# Tuning a minibinder against an HTH cro/C1-type protein

The surface covered by this binder was mostly helical, with leucines and valines bordered by charged side chains and short loops. It belonged to an HTH cro/C1-type domain-containing protein from Actinomycetota. Every structure and outcome below was computed, and none was measured.

Target: MSEDEGVLAARVDHLFRTVRADDGGEYTFEEVAEAIRAKGGPTISATYLWQLRKGVRDNPTKRHVEALASFFGVPPAYFFDAAEAARIDAELTLLNALRDAPVRQLALRARGLSDKSLATIAEMVERVRELEGLSQEDGSR

Starting binder, a 63-residue design with three helices: MSPPLLELVERFVDIAIRSGNPQAALILFIALLIASGVPQPEAVRASREFRERLEERERRRRQ

Backbone model:
């Protein structure tokens, strides 16, 4: 059963390495602990998160798993279900590729789109700007 | 997930279906979330919701 022990730590480690903070770096353990508490979650220490990441501890409570999963935006099954982990890891790869080189990745993935599809995407952009209030910027001083 | 973000998910699922190109719709959705400053955990959550709703809509169309 050492296989299950290493899997949890590896998936915790992967989330810290791939889910980036706004400055592009890793979230610190302190940041994660505080964010969980700020949302009404359980008290989890920075030391405890380090222990989970390194595999020193491998028996988190259900509440700890749920809080950690919620912080990273993944389902709790991420830590225990290989198919779900693979799906989430693919999403993280796409997100990071778009974050690192958004213009290039859009061009590569948009290849072969018809003029109609491109026009539809342009309309989508404008609708998103309206929903977020971004199109109002021109009328405001 | 916030109500405005959930509505945005629904709008992009509609666009994915109407355009016939769900991958392009997803990429645009994610790029807009990033450009809007949505934190990455929330963007991950939103992209999962997009895929789940798209799969549900496709399943219902075959029924």
């Amino acid at each position: 059963m050492s296989e299950d022990e290493g899997v949890l730590a590896a998936r915790v480690d992967h989330l810290f390495r791939t889910v980036r903070a706004d400055d592009g770096g890793e979230y610190t353990f302190e940041e994660v602990a505080e964010a969980i508490r700020a949302k009404g979650g359980p008290t989890i220490s920075a030391t405890y998160l380090w222990q989970l990441r390194k595999g020193v501890r491998d028996n988190p409570t259900k509440r700890h798993v749920e809080a950690l999963a919620s912080f990273f935006g993944v389902p709790p099954a991420y830590f225990f279900d290989a198919a779900e982990a693979a799906r989430i890891d693919a999403e993280l790869t796409l997100l990071n590729a778009l974050r690192d080189a958004p213009v290039r990745q859009l061009a590569l993935r948009a290849r072969g789109l018809s003029d109609k599809s491109l026009a539809t995407i342009a309309e989508m952009v404008e609708r998103v700007r309206e929903l977020e209030g971004l199109s109002q910027e021109d009328g405001s001083r | 997930m916030s109500p405005p973000l959930l509505e945005l998910v629904e709008r992009f699922v509609d666009i994915a279906i109407r355009s016939g190109n769900p991958q392009a719709a997803l990429i645009l959705f994610i790029a807009l979330l990033i450009a809007s400053g949505v934190p990455q955990p929330e963007a991950v959550r939103a992209s999962r919701e997009f895929r789940e709703r798209l799969e549900e809509r496709e399943r219902r169309r075959r029924q």

Each trial modified the best design so far, the incumbent. Substituted residues are always the binder's, and their contact partners are the target's.

## Trial 1

Histidine went in place of Gln40, which, from helix 3, touched Val19 and Leu95 and hydrogen-bonded to Asn96, Arg99 and the Thr18 backbone. Relative to the incumbent, histidine was predicted to disfavor complex formation. No reliable pose emerged to explain why.

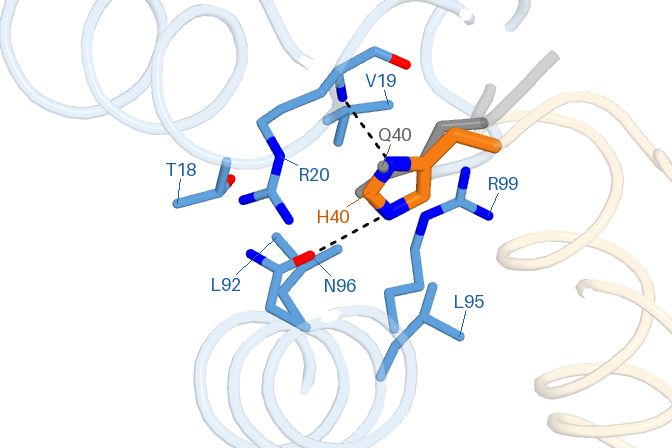
Histidine (orange) in place of Gln40 (gray), with target residues including Thr18, Asn96 and Arg99 in blue. In every panel, a dashed line is a polar contact in that particular model; the text follows the consensus of the predictions, so the two can differ.

## Trial 2

Glutamate in place of Gln40 put a charge among the same partners. This binder far outperformed the incumbent in prediction and replaced it. In a shifted pose, Glu40 touched Arg20 and Leu95, hydrogen-bonded to the Arg20 backbone and formed a salt bridge with Arg99. Complementing that positive neighborhood probably drove the gain.

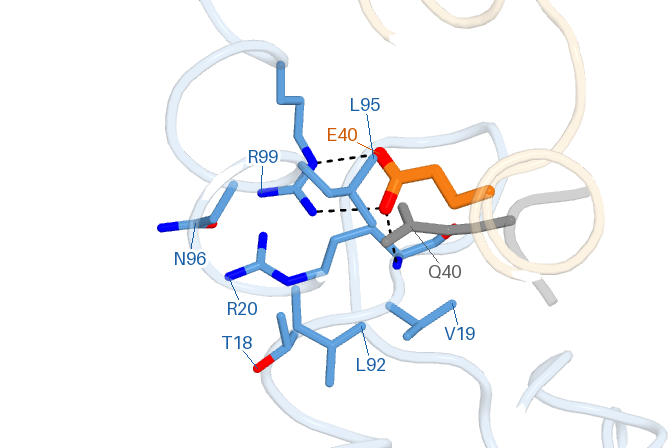
Glutamate in place of Gln40, with target Arg20, Leu95 and Arg99.

## Trial 3

Helix 1 received aspartate in place of Arg11, which rested on Met124, and proline in place of Arg18, which grazed Ser117. Predicted binding was greatly diminished. The pose moved, and the newcomers only brushed Arg127 and Lys116, respectively. Both are poor helix formers, so either could have been responsible.

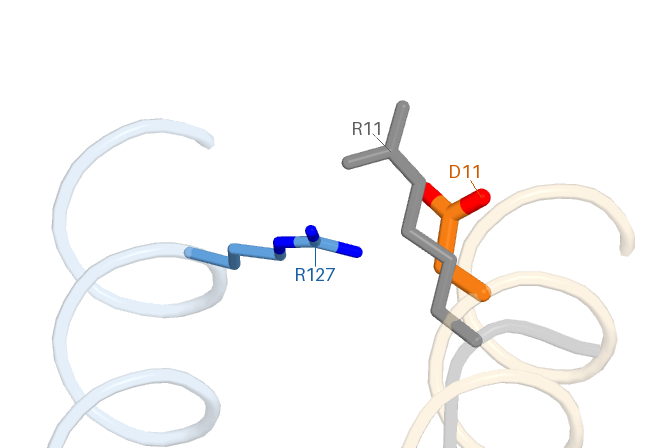
Aspartate in place of Arg11 near target Arg127, with the old binder overlaid on the new pose.

## Trial 4

Serine in place of Gly37 altered a loop that skimmed Glu132. On introducing it, we saw much looser predicted binding. No dependable pose resulted; perhaps the turn needed backbone angles that suit glycine.

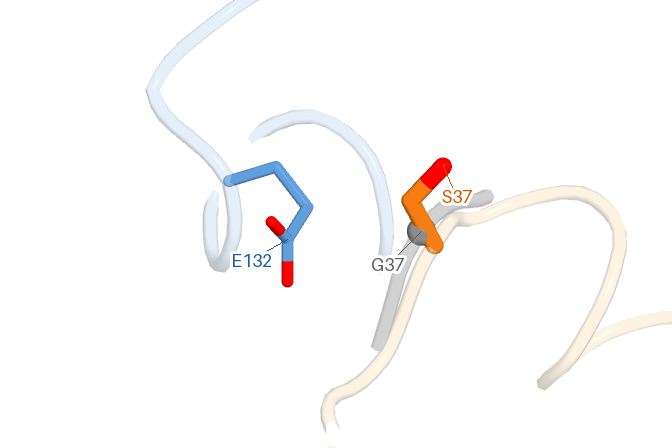
Serine in place of Gly37, overlaid on the earlier pose near target Glu132.

## Trial 5

Alanine went in place of Leu8, which touched Met124 and Val128, and aspartate in place of Glu40, the partner of Arg99. With both present, modelled engagement was far worse than the incumbent's. The pose shifted, and Asp40 kept the salt bridge while Ala8 lost steady contact. Lost hydrophobic packing was a plausible cause, though the shorter acid may also have mattered.

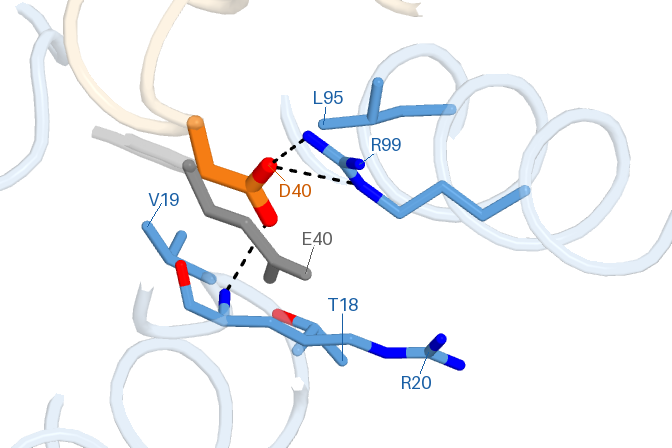
Aspartate in place of Glu40, with target Arg20, Leu95 and Arg99.

## Trial 6

Threonine went in place of Arg45, a helix 3 residue that touched Gly73 and hydrogen-bonded to the Ser70 backbone. The result was expected to be a much looser binder. Thr45 bonded to the Gly73 backbone instead, in an altered pose, suggesting that arginine's reach mattered.

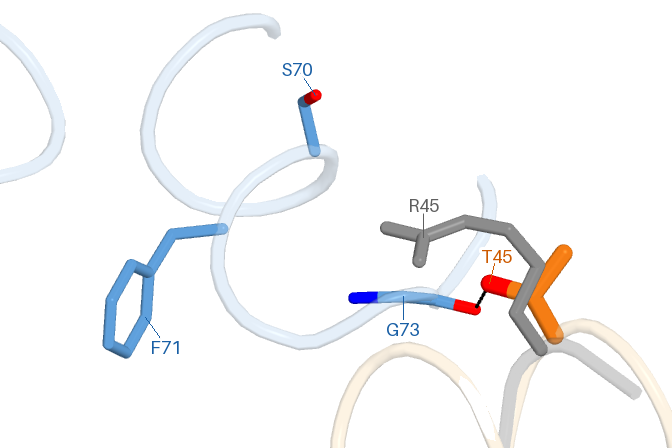
Threonine in place of Arg45, with target Ser70, Phe71 and Gly73.

## Trial 7

Histidine went in place of Arg48, which lay against Pro75 and Ile88. Relative to the incumbent, computed complex formation seemed unaffected, and arginine stayed. Histidine kept those contacts, so packing may have counted more than charge here.

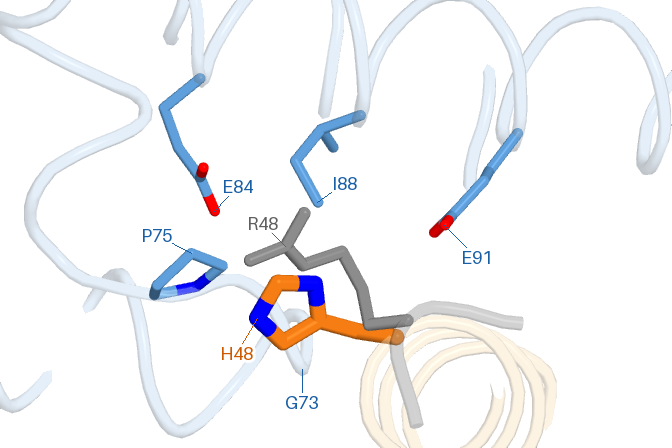
Histidine in place of Arg48, with target Pro75 and Ile88.

## Trial 8

This trial assessed histidine in place of Arg18, near Ser117, and phenylalanine in place of Pro41, which nestled against the target's Val19, Tyr27 and Phe72. The binder was predicted to fall far short of the incumbent. Its pose was uncertain. Phenylalanine may have crowded proline's niche, but neither substitution was tested alone.

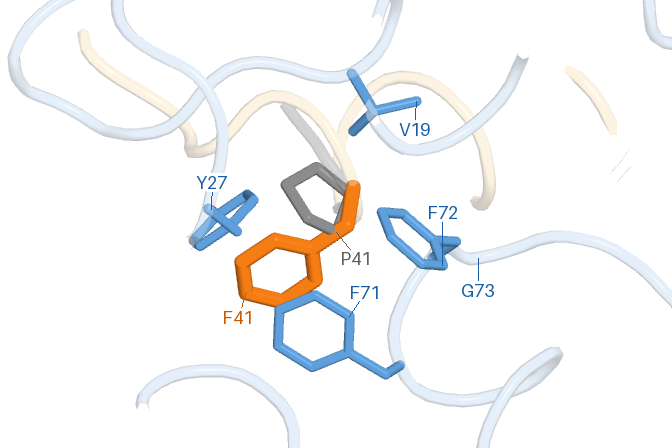
Phenylalanine in place of Pro41, overlaid on the earlier pose beside target Val19, Tyr27 and Phe72.

## Trial 9

Isoleucine in place of Phe12, which contacted Met124, was examined with tryptophan in place of Arg18, near Ser117. Computed binding was sharply diminished. The binder shifted, and neither newcomer held a steady contact. Losing the aromatic ring against methionine may have contributed.

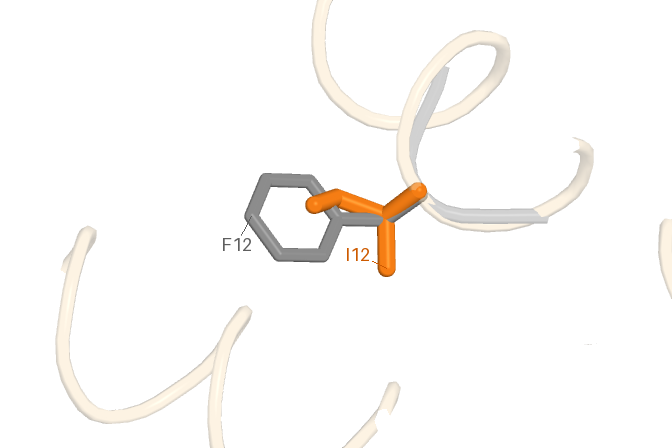
Isoleucine in place of Phe12, with the old binder overlaid on the new pose and no target residue within drawing range.

## Trial 10

Helix 2 received threonine in place of Ile27, which touched Leu94, Leu98 and Arg109, and leucine in place of Ile34, which touched Leu95, Leu98, Arg99 and Pro102. Introducing them gave tighter predicted binding, and both were kept. Thr27 retained its partners, while Leu34 dropped Arg99. The contacts did not explain the gain.

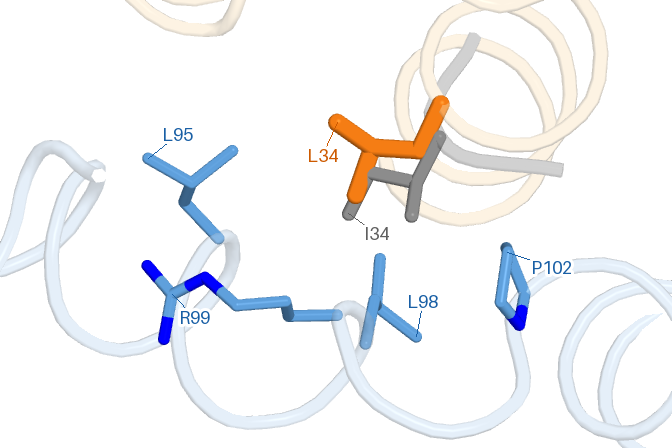
Leucine in place of Ile34, with target Leu95, Leu98, Arg99 and Pro102.

## Trial 11

Glutamate went in place of Leu32, which leaned on Val125 from helix 2. With it present, the target was engaged about as well in the model, and the incumbent stayed. Glu32 found no steady partner. In the shifted pose, helix 1 lost some packing while binder Ile30 regained Leu94, possibly compensating.

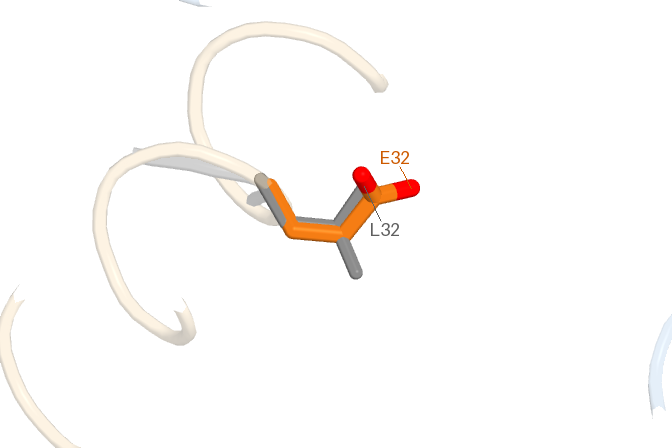
Glutamate in place of Leu32, with the old binder overlaid on the new pose and no target residue near enough to draw.

## Trial 12

Leucine went in place of Ile15, which grazed Ile121, and proline in place of Arg45, which bonded to the Ser70 backbone. The pair was predicted to make a much looser binder. Leu15 settled against Ser117 and Ile121, but Pro45 kept only Gly73. The lost hydrogen bond, echoing trial 6, and proline's strain on a helix were likely causes.

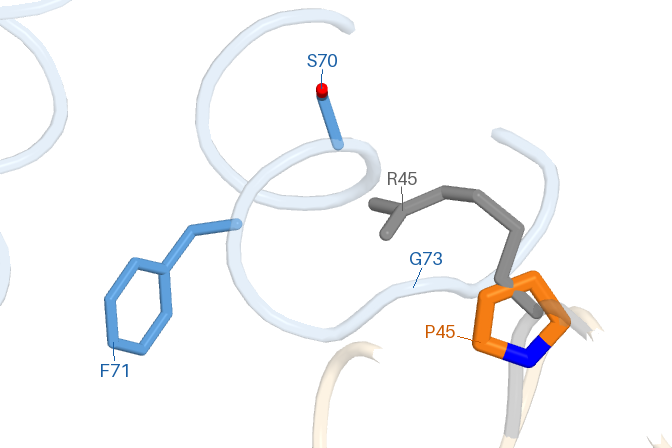
Proline in place of Arg45, with target Ser70, Phe71 and Gly73.

## Trial 13

Alanine went in place of Ser47, which hydrogen-bonded to Glu91, and tyrosine in place of Arg48, which now touched Val74, Pro75 and Ile88 and bonded to the Gly73 backbone. Relative to the incumbent, the pair seemed to favor complex formation in the model, and it was carried forward. Ala47 only brushed Glu91 and Tyr48 rested on Pro75, while binder Ile30 and Arg51 picked up Leu94 and Arg87, respectively. Ring packing against proline or alanine's helix preference could have helped.

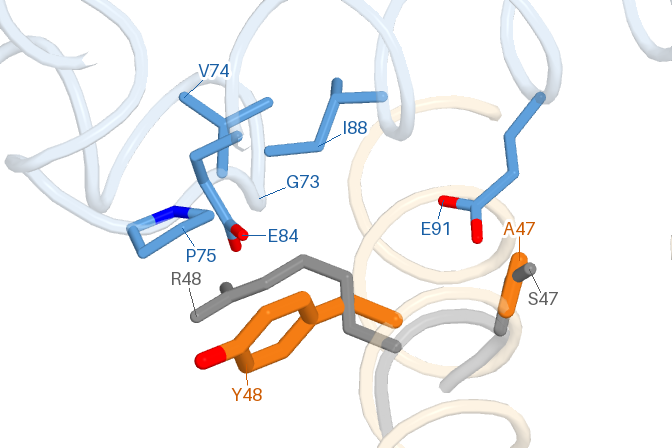
Tyrosine in place of Arg48 and alanine in place of Ser47, with target Pro75, Ile88 and Glu91.

## Trial 14

Serine went in place of Pro39, a loop residue skimming Asp22 and Glu132, and arginine in place of Glu56, which had no steady partner. The binder was predicted to perform like the incumbent and was not adopted. Ser39 grazed Asp22 and Arg56 remained free, suggesting that both positions were peripheral.

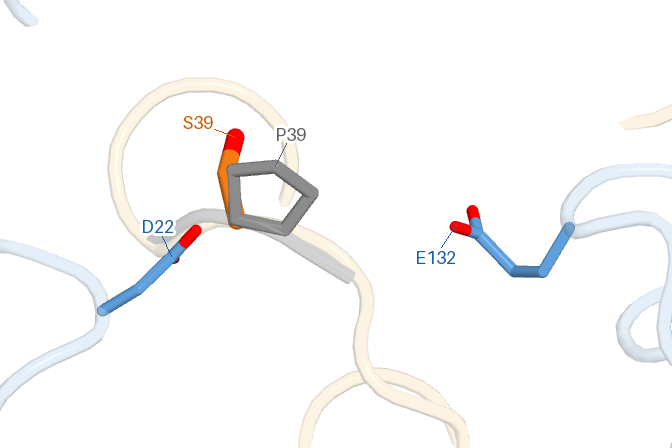
Serine in place of Pro39, with target Asp22 and Glu132.

## Trial 15

Glycine in place of Ala24, which lacked lasting contact, was examined with isoleucine in place of Leu28, which touched Arg109 and Ala110. Predicted binding was essentially unaffected, and neither was kept. Gly24 stayed unengaged, while Ile28 met Leu106 and Ile121, perhaps offsetting packing lost elsewhere on helix 2.

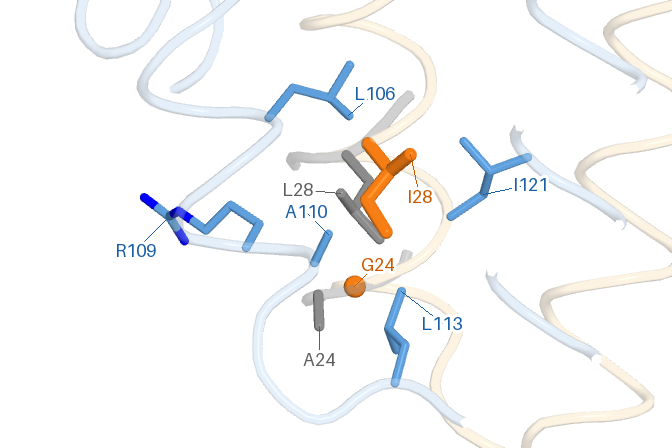
Isoleucine in place of Leu28 and glycine in place of Ala24, with target Leu106, Arg109, Ala110 and Ile121.

## Trial 16

Tyrosine went in place of Leu8, which contacted Met124, Arg127 and Val128, and glutamine in place of Tyr48, on Pro75. Introducing them gave looser predicted binding. Gln48 touched Pro75 and Ile88, but Tyr8 lost steady contact as the pose moved. The bulkier ring may have fitted leucine's site poorly, although its effect was not isolated.

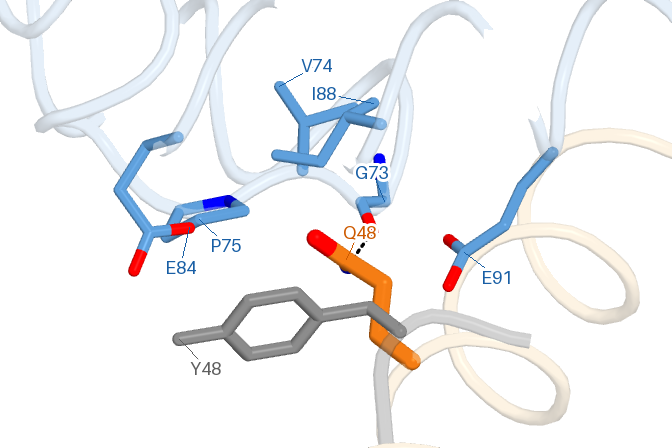
Glutamine in place of Tyr48, with target Pro75 and Ile88.

## Trial 17

Proline went in place of Glu40, which bonded to Arg99 and the Arg20 backbone. With proline there, modelled engagement was far worse than the incumbent's. Pro40 merely skimmed Val19, Arg20, Asp22 and Leu95. Losing the salt bridge and hydrogen bond probably explained the drop.

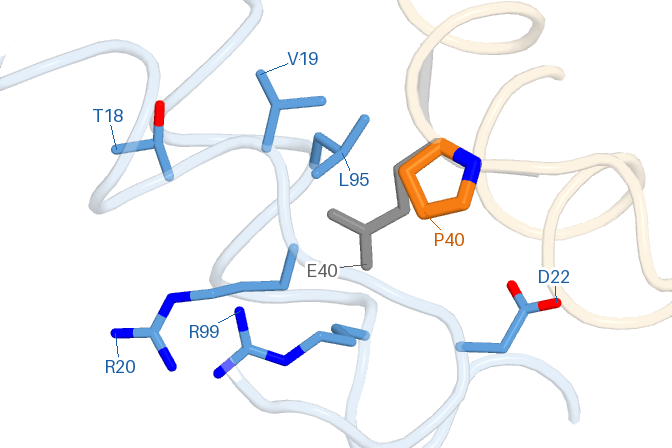
Proline in place of Glu40, with target Arg20, Leu95 and Arg99.

## Trial 18

Histidine went in place of Ser36, on Val128, and tyrosine in place of Pro41, against the target's Val19, Tyr27 and Phe72. Together they were expected to make a much looser binder. His36 kept Val128, but Tyr41 held only Phe72. As in trial 8, an aromatic residue may have been too large here, though histidine could have shared the blame.

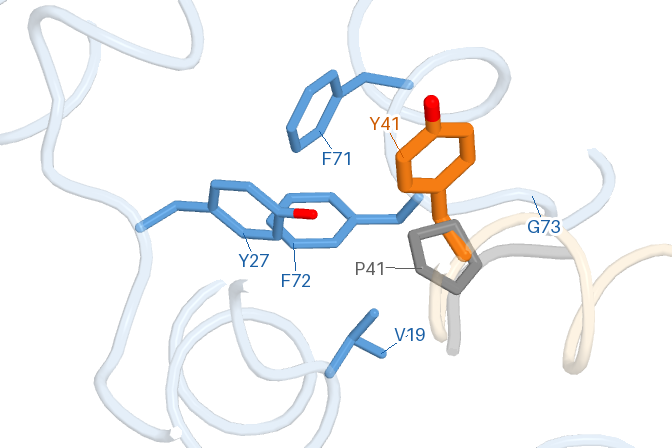
Tyrosine in place of Pro41, with target Val19, Tyr27 and Phe72.

## Trial 19

Isoleucine in place of Leu28, the neighbor of Arg109 and Ala110, was tried alone. It seemed to leave predicted complex formation unaffected, and the incumbent stayed. Ile28 kept Arg109 and traded Ala110 for Ile121, apparently an even hydrophobic exchange.

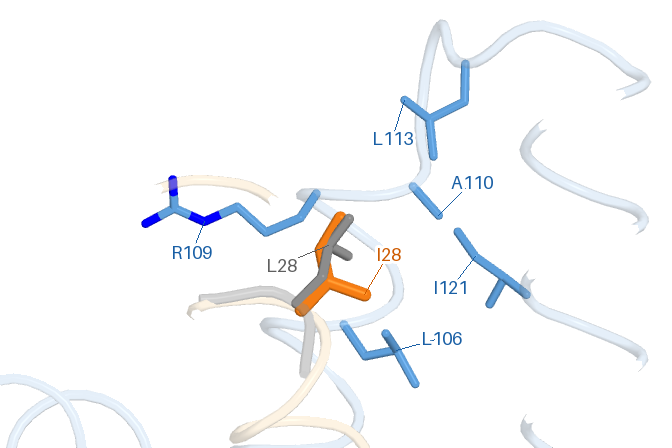
Isoleucine in place of Leu28, with target Arg109, Ala110 and Ile121.

## What this target wants

The best design came from trial 13 and was predicted to bind far better than the start. It carried threonine in place of Ile27, leucine in place of Ile34, glutamate in place of Gln40, alanine in place of Ser47 and tyrosine in place of Arg48.

Final binder: MSPPLLELVERFVDIAIRSGNPQAALTLFIALLLASGVPEPEAVRAAYEFRERLEERERRRRQ

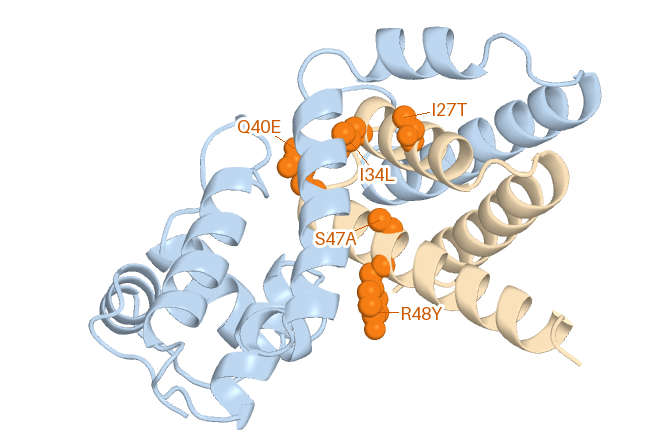
The final complex, with the target pale blue, the binder pale orange and the changed side chains as orange spheres.

The predictions most clearly favored glutamate at binder position 40, facing target Arg20 and Arg99, and a long hydrogen-bond donor at 45, reaching the target's Ser70 backbone. They also favored keeping glycine in the loop at 37.

Paired substitutions gave weaker support to compact proline at 41, and to leucine at 8 and phenylalanine at 12 against the target's patch around Met124. Binder Thr27 with Leu34 suited the leucine-rich stretch, and Ala47 with Tyr48 suited the area near target Pro75. Positions 24, 28, 32, 39 and 56 tolerated what was tried.

The predictions argued against histidine or proline at 40 and short side chains at 45. More tentatively, they disfavored aromatics at 41, a much smaller or larger residue at 8, and poor helix formers in helix 1.